# Mutating a nanobody against NADH-quinone oxidoreductase subunit C

The target is NADH-quinone oxidoreductase subunit C from Chloroflexota.

Target sequence: MSTILYPENLLEILPDDLKNSINDTNSDSISISPSEVLKFAKFFRNDPRLQMETIISLTGVDYIEFFEIVYHLRSMKRNTSMIFCTQIFDRSDPNLPSVSSIWRGADLQEREVFDLMGIRFTNHPNMSRILLWEGFNGHPLRKDFEYIDLTDKNNAS

Starting nanobody (numbered sequentially, not by an antibody scheme): QVQLVESGGGSVQAGGSLRLSCAASGSFTFNYHAGWFRQAPGKEREGVAALAQRYGITYYANSVKGRFTVSLDNAKNTVYLQMNSLKPEDTALYYCAALTAIFDDDGGAVAFDYWGQGTQVTVSA

Predicted complex (target, then binder):
Amino acid sequence: MSTILYPENLLEILPDDLKNSINDTNSDSISISPSEVLKFAKFFRNDPRLQMETIISLTGVDYIEFFEIVYHLRSMKRNTSMIFCTQIFDRSDPNLPSVSSIWRGADLQEREVFDLMGIRFTNHPNMSRILLWEGFNGHPLRKDFEYIDLTDKNNAS
Amino acid sequence: QVQLVESGGGSVQAGGSLRLSCAASGSFTFNYHAGWFRQAPGKEREGVAALAQRYGITYYANSVKGRFTVSLDNAKNTVYLQMNSLKPEDTALYYCAALTAIFDDDGGAVAFDYWGQGTQVTVSA
Repeated sequence: MSTILYPENLLEILPDDLKNSINDTNSDSISISPSEVLKFAKFFRNDPRLQMETIISLTGVDYIEFFEIVYHLRSMKRNTSMIFCTQIFDRSDPNLPSVSSIWRGADLQEREVFDLMGIRFTNHPNMSRILLWEGFNGHPLRKDFEYIDLTDKNNAS
Repeated sequence: QVQLVESGGGSVQAGGSLRLSCAASGSFTFNYHAGWFRQAPGKEREGVAALAQRYGITYYANSVKGRFTVSLDNAKNTVYLQMNSLKPEDTALYYCAALTAIFDDDGGAVAFDYWGQGTQVTVSA
């Protein structure tokens, strides 16, 4: 039963340089550029008014026009939680900096997003597929994913 | 202390069927990813079928699509591989593999890879 920090709460805490780099705000989350993710992550973890030491979830979403990464954070010490997002418009080489150096919990979840969506997290210590094997063609959670094998007996269905 | 144990392997004629099971011991839960891999003599281990539990999808190697089905029985904590229309090239040692996550009080997640010892599937012409 954590207290949710909404964007208006975060804006009161954020320093001007970070505040000025926010792309968008909705009722639940702030959105930032992929290049700023690591800087914001460090602030969220280290600022004494936030102390977000836990990443609860890191998930990818394909909106066709862009990919979105949703970061759900928690401070156990302060019993608070928050959400921030980033959008990646390059579908041919989607990438952003890893936050695995900030939160251990991001390691596995970033690999999962890479495996299923094809979004690379730069400087991740082991950016390899976890269940999809090397040589699997494609990323099955993309909206434009299709199985290439046309020899499937029931392909006509 | 956690062990994944495969069963259901054996010898079968081409065109036959087998159902592999992967049961977990201890406090293990299939809560993240699980899948089946295989290794034929002299070849590298390759993926066969997998479940991405957090996203609710299954996916398959092209060589087995339409013939194999992976599933999870949450109540029995068991992953299955139903193999139909078996071919001699499906002959291999089949491994169950899983990735599970344990969250600690420091707020990090620690992930563990588990592999079974394998069950042999032999398909004769």

All structures and effects on binding described here come from computation, not experiment.

## Round 1: Tyr59 to Asn

Mutating the nanobody's Tyr59 to Asn is predicted to weaken binding. In the starting design, which remains the reference, this CDR2 ring lies against the target's Leu131, Leu132 and Phe136. The mutant has no reliable pose, but a small polar amide probably covers this hydrophobic patch poorly.

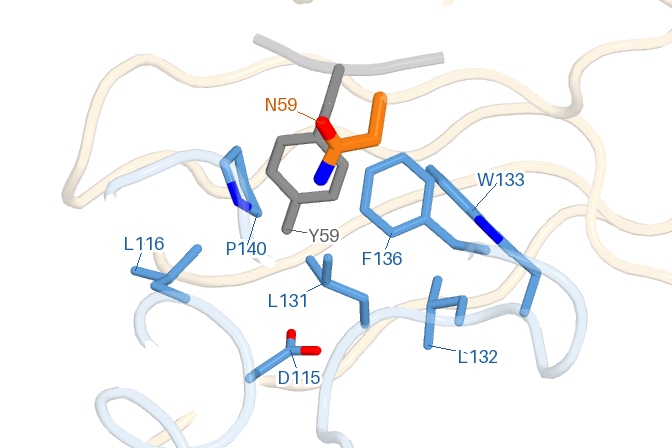
Tyr59 to Asn near target Leu131, Leu132 and Phe136, with the old side chain gray, the new one orange and target residues blue. These views use one predicted model apiece and draw its polar contacts as dashes; some don't hold up in repeat predictions, and the text doesn't count them.

## Round 2: Arg54 to Tyr, Asp104 to Gln, Asp106 to Asn

Together, these mutations give a predicted loss. In the reference, CDR2's Arg54 forms a salt bridge with target Glu112, and CDR3's Asp104 forms another with target Arg104, which the binder's Asp106 only grazes. All three charges disappear, but the pose is uncertain and no single mutation can be blamed.

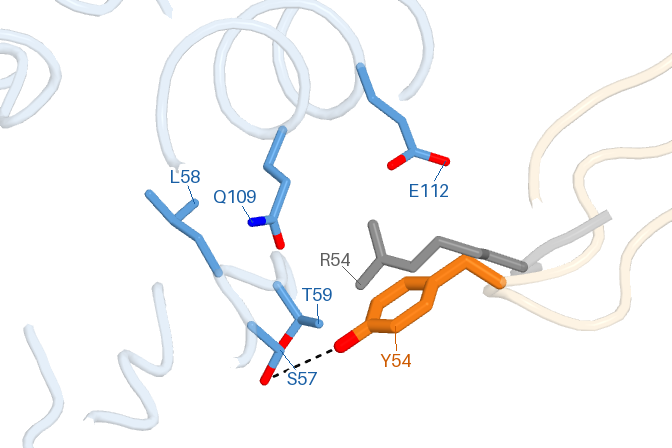
Arg54 to Tyr, with target Gln109 and Glu112.

## Round 3: Arg54 to Gly, Ala109 to Lys

This pair is predicted to destabilize the complex. Glycine cannot keep the salt bridge to target Glu112, while lysine adds positive charge where CDR3's Ala109 skims target Arg104 and Gly105. Either could hurt, and there is no dependable pose to consult.

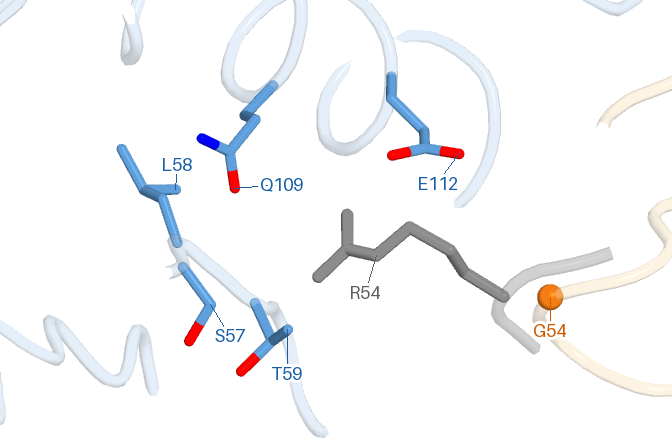
Arg54 to Gly, with target Gln109 and Glu112.

## Round 4: Tyr32 to Leu, Tyr59 to Trp, Ala111 to Glu

Predicted affinity decreases with this combination. CDR1's Tyr32 touches target Leu108 and hydrogen-bonds to target Glu112, and leucine's side chain cannot form such a bond. Tryptophan enlarges the ring at binder position 59, and glutamate puts a charge where CDR3's Ala111 meets Leu108. The pose is unresolved, and the effects cannot be separated.

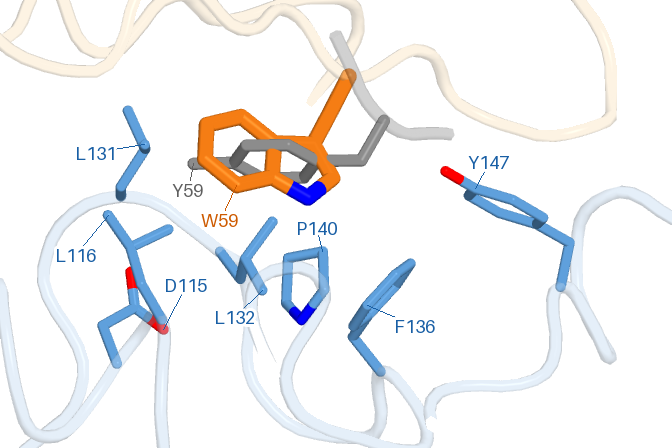
Tyr59 to Trp, with target Leu131, Leu132 and Phe136.

## Round 5: Tyr32 to Trp

With Tyr32 to Trp alone, the nanobody is predicted to bind better. Tryptophan keeps the packing against target Leu108 and Glu112 and the hydrogen bond to Glu112, and it also reaches Gln109. The broader ring probably covers more of the helix while still offering a donor. This mutant becomes the reference.

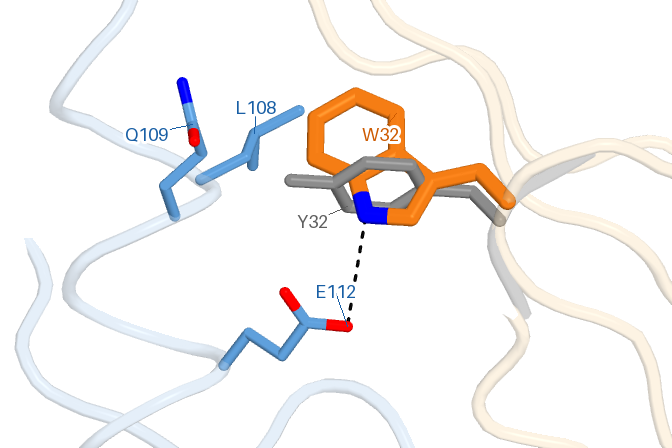
Tyr32 to Trp, with target Leu108, Gln109 and Glu112.

## Round 6: Trp32 to Phe, Leu51 to Arg

These two mutations leave predicted affinity about the same. Phenylalanine retains target Leu108 and Glu112 and picks up Ile130, but gives up Gln109 and the hydrogen bond. In CDR2, Leu51 only brushes target Leu131, and arginine finds no lasting partner. Binder Tyr59 also loses contact with target Trp133. New packing may offset the losses, and the reference stands.

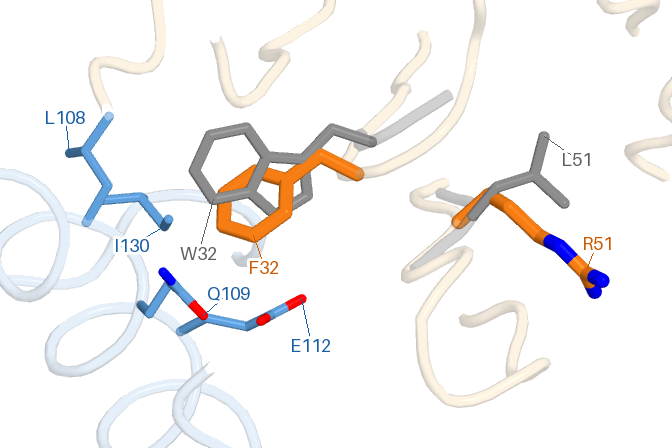
Trp32 to Phe and Leu51 to Arg, with target Leu108, Gln109, Glu112 and Ile130.

## Round 7: His33 to Gly, Leu99 to Ala, Ala111 to Tyr

A large predicted loss follows these three mutations. In the reference, CDR1's His33 hydrogen-bonds to target Glu112 and touches Leu131, while CDR3's Leu99 rests on target Ile130. Trimming both may leave gaps, and tyrosine may crowd the spot where binder Ala111 meets target Leu108. Without a trustworthy pose, these remain conjectures.

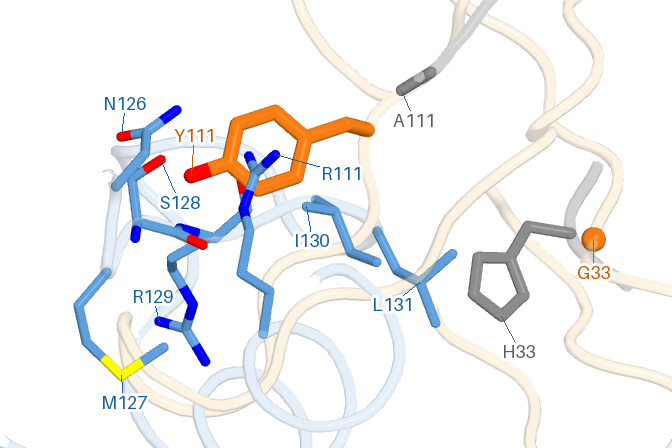
Ala111 to Tyr and His33 to Gly, laid onto the earlier design's pose, with target Arg111, Ile130 and Leu131.

## Round 8: Ala109 to Val

Ala109 to Val makes no appreciable difference to predicted binding. Alanine sits at the fringe of target Arg104, whereas valine settles against target Gly105. The added contact seems too modest to matter, and alanine stays.

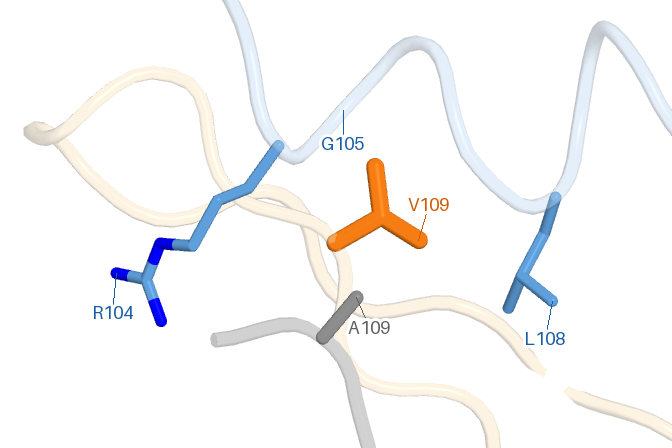
Ala109 to Val, with the old binder laid onto the new pose, near target Arg104, Gly105 and Leu108.

## Round 9: Tyr59 to Asp, Phe103 to Leu

The double mutant is predicted to bind worse. Binder Tyr59 covers target Leu131, Leu132, Trp133 and Phe136, whereas CDR3's Phe103 has no stable contact. No reliable pose emerges, but a carboxylate on that nonpolar patch is the likelier cause, in keeping with round 1.

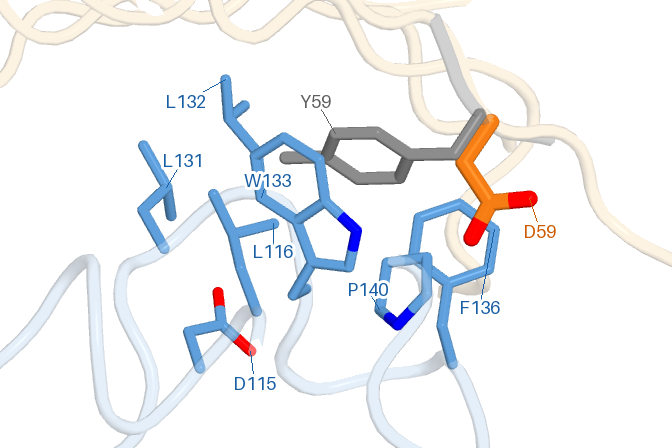
Tyr59 to Asp, with target Leu131, Leu132, Trp133 and Phe136.

## Round 10: Ala101 to Leu, Ile102 to Thr

This CDR3 pair brings a predicted gain. Neither original residue holds a steady contact, nor does the new threonine, but Leu101 reaches target Leu108. Binder Ala109 now packs against target Gly105 and Leu108, while binder Ala111 leaves Leu108. Better hydrophobic coverage is a plausible reason, though neither mutation is tested alone. Both enter the reference.

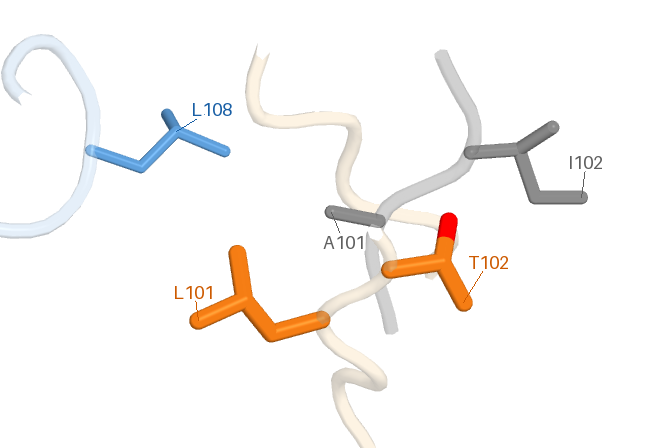
Ala101 to Leu and Ile102 to Thr, with the old binder laid onto the new pose, near target Leu108.

## Round 11: Ile57 to Thr, Asp104 to Arg, Phe112 to Tyr

These mutations are together predicted to stabilize the complex. In CDR3, the previously unengaged position 112 now hydrogen-bonds to the backbone of target Leu131, while position 104 gives up its salt bridge to target Arg104. In CDR2, Ile57 packs against target Pro140 and Leu141, but threonine only grazes Leu141.

The pose shifts as well. Binder Trp32 loses its bond to target Glu112 and a contact with Ile130, and binder Tyr59 leaves target Trp133. With so much lost, the contacts do not readily explain the outcome. All three mutations carry forward.

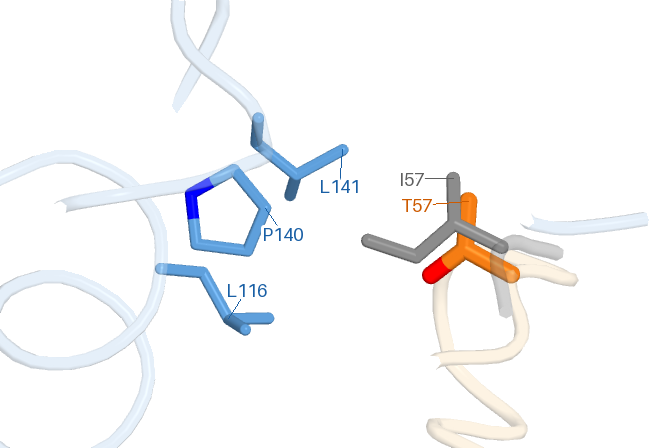
Ile57 to Thr, with target Leu116, Pro140 and Leu141.

## Round 12: Arg54 to Pro

Predicted affinity decreases sharply with Arg54 to Pro. In the reference, arginine pairs with target Glu112 and hydrogen-bonds to Gln109 and the Leu58 backbone. Proline keeps none of this, and neighboring binder Tyr55 loses its bond to the target's Gly60 backbone and its packing on Glu112 and Leu116. Every variant replacing Arg54 fares worse in prediction, suggesting that its long, charged side chain anchors CDR2. Proline may also distort the loop.

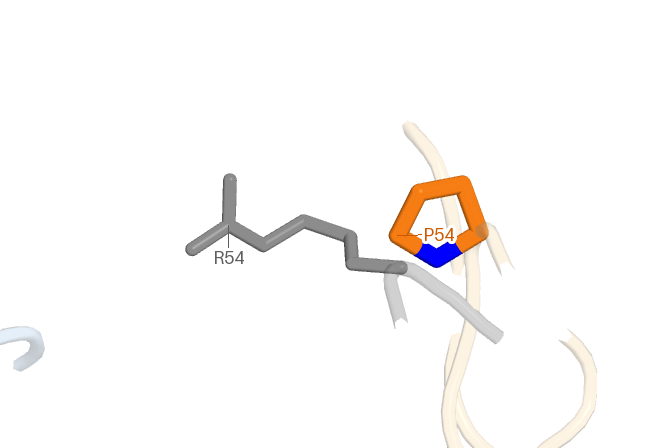
Arg54 to Pro, with the old binder laid onto the new pose and no target residue close enough to draw.

## Round 13: Asp105 to Ser

Replacing CDR3's Asp105 with Ser increases predicted affinity. The aspartate forms a salt bridge with target Arg104, whereas serine has no steady partner. Binder Trp32 regains its bond to target Glu112 and its contact with Ile130, while binder Tyr112 loses its bond to target Leu131. Releasing the salt bridge may let the nanobody seat better around CDR1. The mutant becomes the reference.

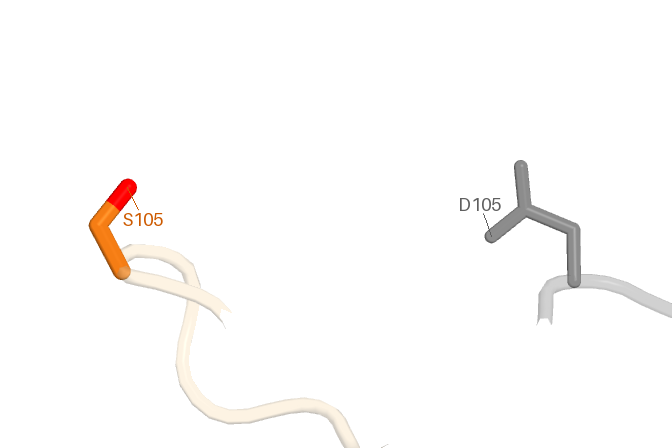
Asp105 to Ser, with the old binder laid onto the new pose and no target residue close enough to draw.

## Round 14: Phe103 to Leu, Asp113 to His

This CDR3 combination is predicted to bind far worse. Phe103 lightly touches target Ile55, Ile56, Gly105 and Gln109, and leucine brushes only Ile56. Binder position 113 has no steady contact before or after, and binder Thr57 gains packing on target Leu141. These small changes do not account for the loss, which might arise from altered loop shape.

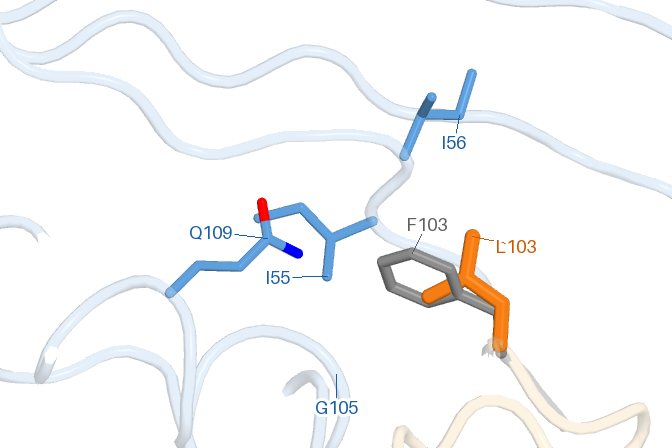
Phe103 to Leu, with target Ile55, Ile56, Gly105 and Gln109.

## Round 15: Gly107 to Ala

Predicted binding is essentially unchanged by Gly107 to Ala in CDR3. Glycine shares a backbone hydrogen bond with target Gly105, whereas alanine touches target Pro125 and bonds through its backbone to Asn126. Binder Tyr112 packs against and hydrogen-bonds to target Leu131, and binder Ala111 gains target Ile130 as Trp32 loses it. The exchanges appear to balance, and glycine stays.

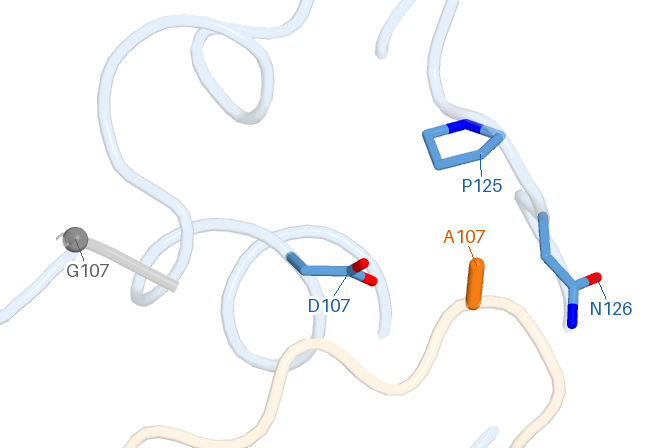
Gly107 to Ala, with the old binder laid onto the new pose, near target Asp107, Pro125 and Asn126.

## The resulting design

The best design is the round 13 reference, which has a confidently modelled interface and is predicted to bind far better than the start. It carries Tyr32 to Trp, Ile57 to Thr, Ala101 to Leu, Ile102 to Thr, Asp104 to Arg, Asp105 to Ser and Phe112 to Tyr.

Final sequence: QVQLVESGGGSVQAGGSLRLSCAASGSFTFNWHAGWFRQAPGKEREGVAALAQRYGTTYYANSVKGRFTVSLDNAKNTVYLQMNSLKPEDTALYYCAALTLTFRSDGGAVAYDYWGQGTQVTVSA

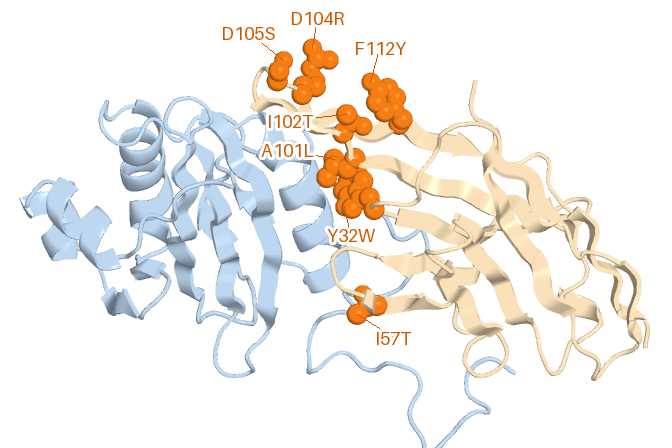
The final complex, with the target pale blue, the binder pale orange and side chains that differ from the start as orange spheres.

## What the target wants

The predictions favor surrounding target Glu112 with hydrogen-bond donors that also pack: tryptophan at binder position 32, histidine at 33 and arginine at 54. The adjacent nonpolar surface suits Tyr55 against target Leu116 and Leu141, Tyr59 across target Leu131, Leu132 and Phe136, and Leu99 on target Ile130. Single mutations support the choices at 32, 54 and 59, while the others rest on contacts or combined changes.

In CDR3, binder Asp106 pairs with target Arg104, yet serine is favored over aspartate at binder position 105, so a salt bridge is not always worth keeping. The predictions argue against replacing Arg54, putting a small polar residue at 59, or trimming His33 and Leu99 while enlarging Ala111. They also disfavor changing Phe103 and Asp113 together, although both barely meet the target, if at all.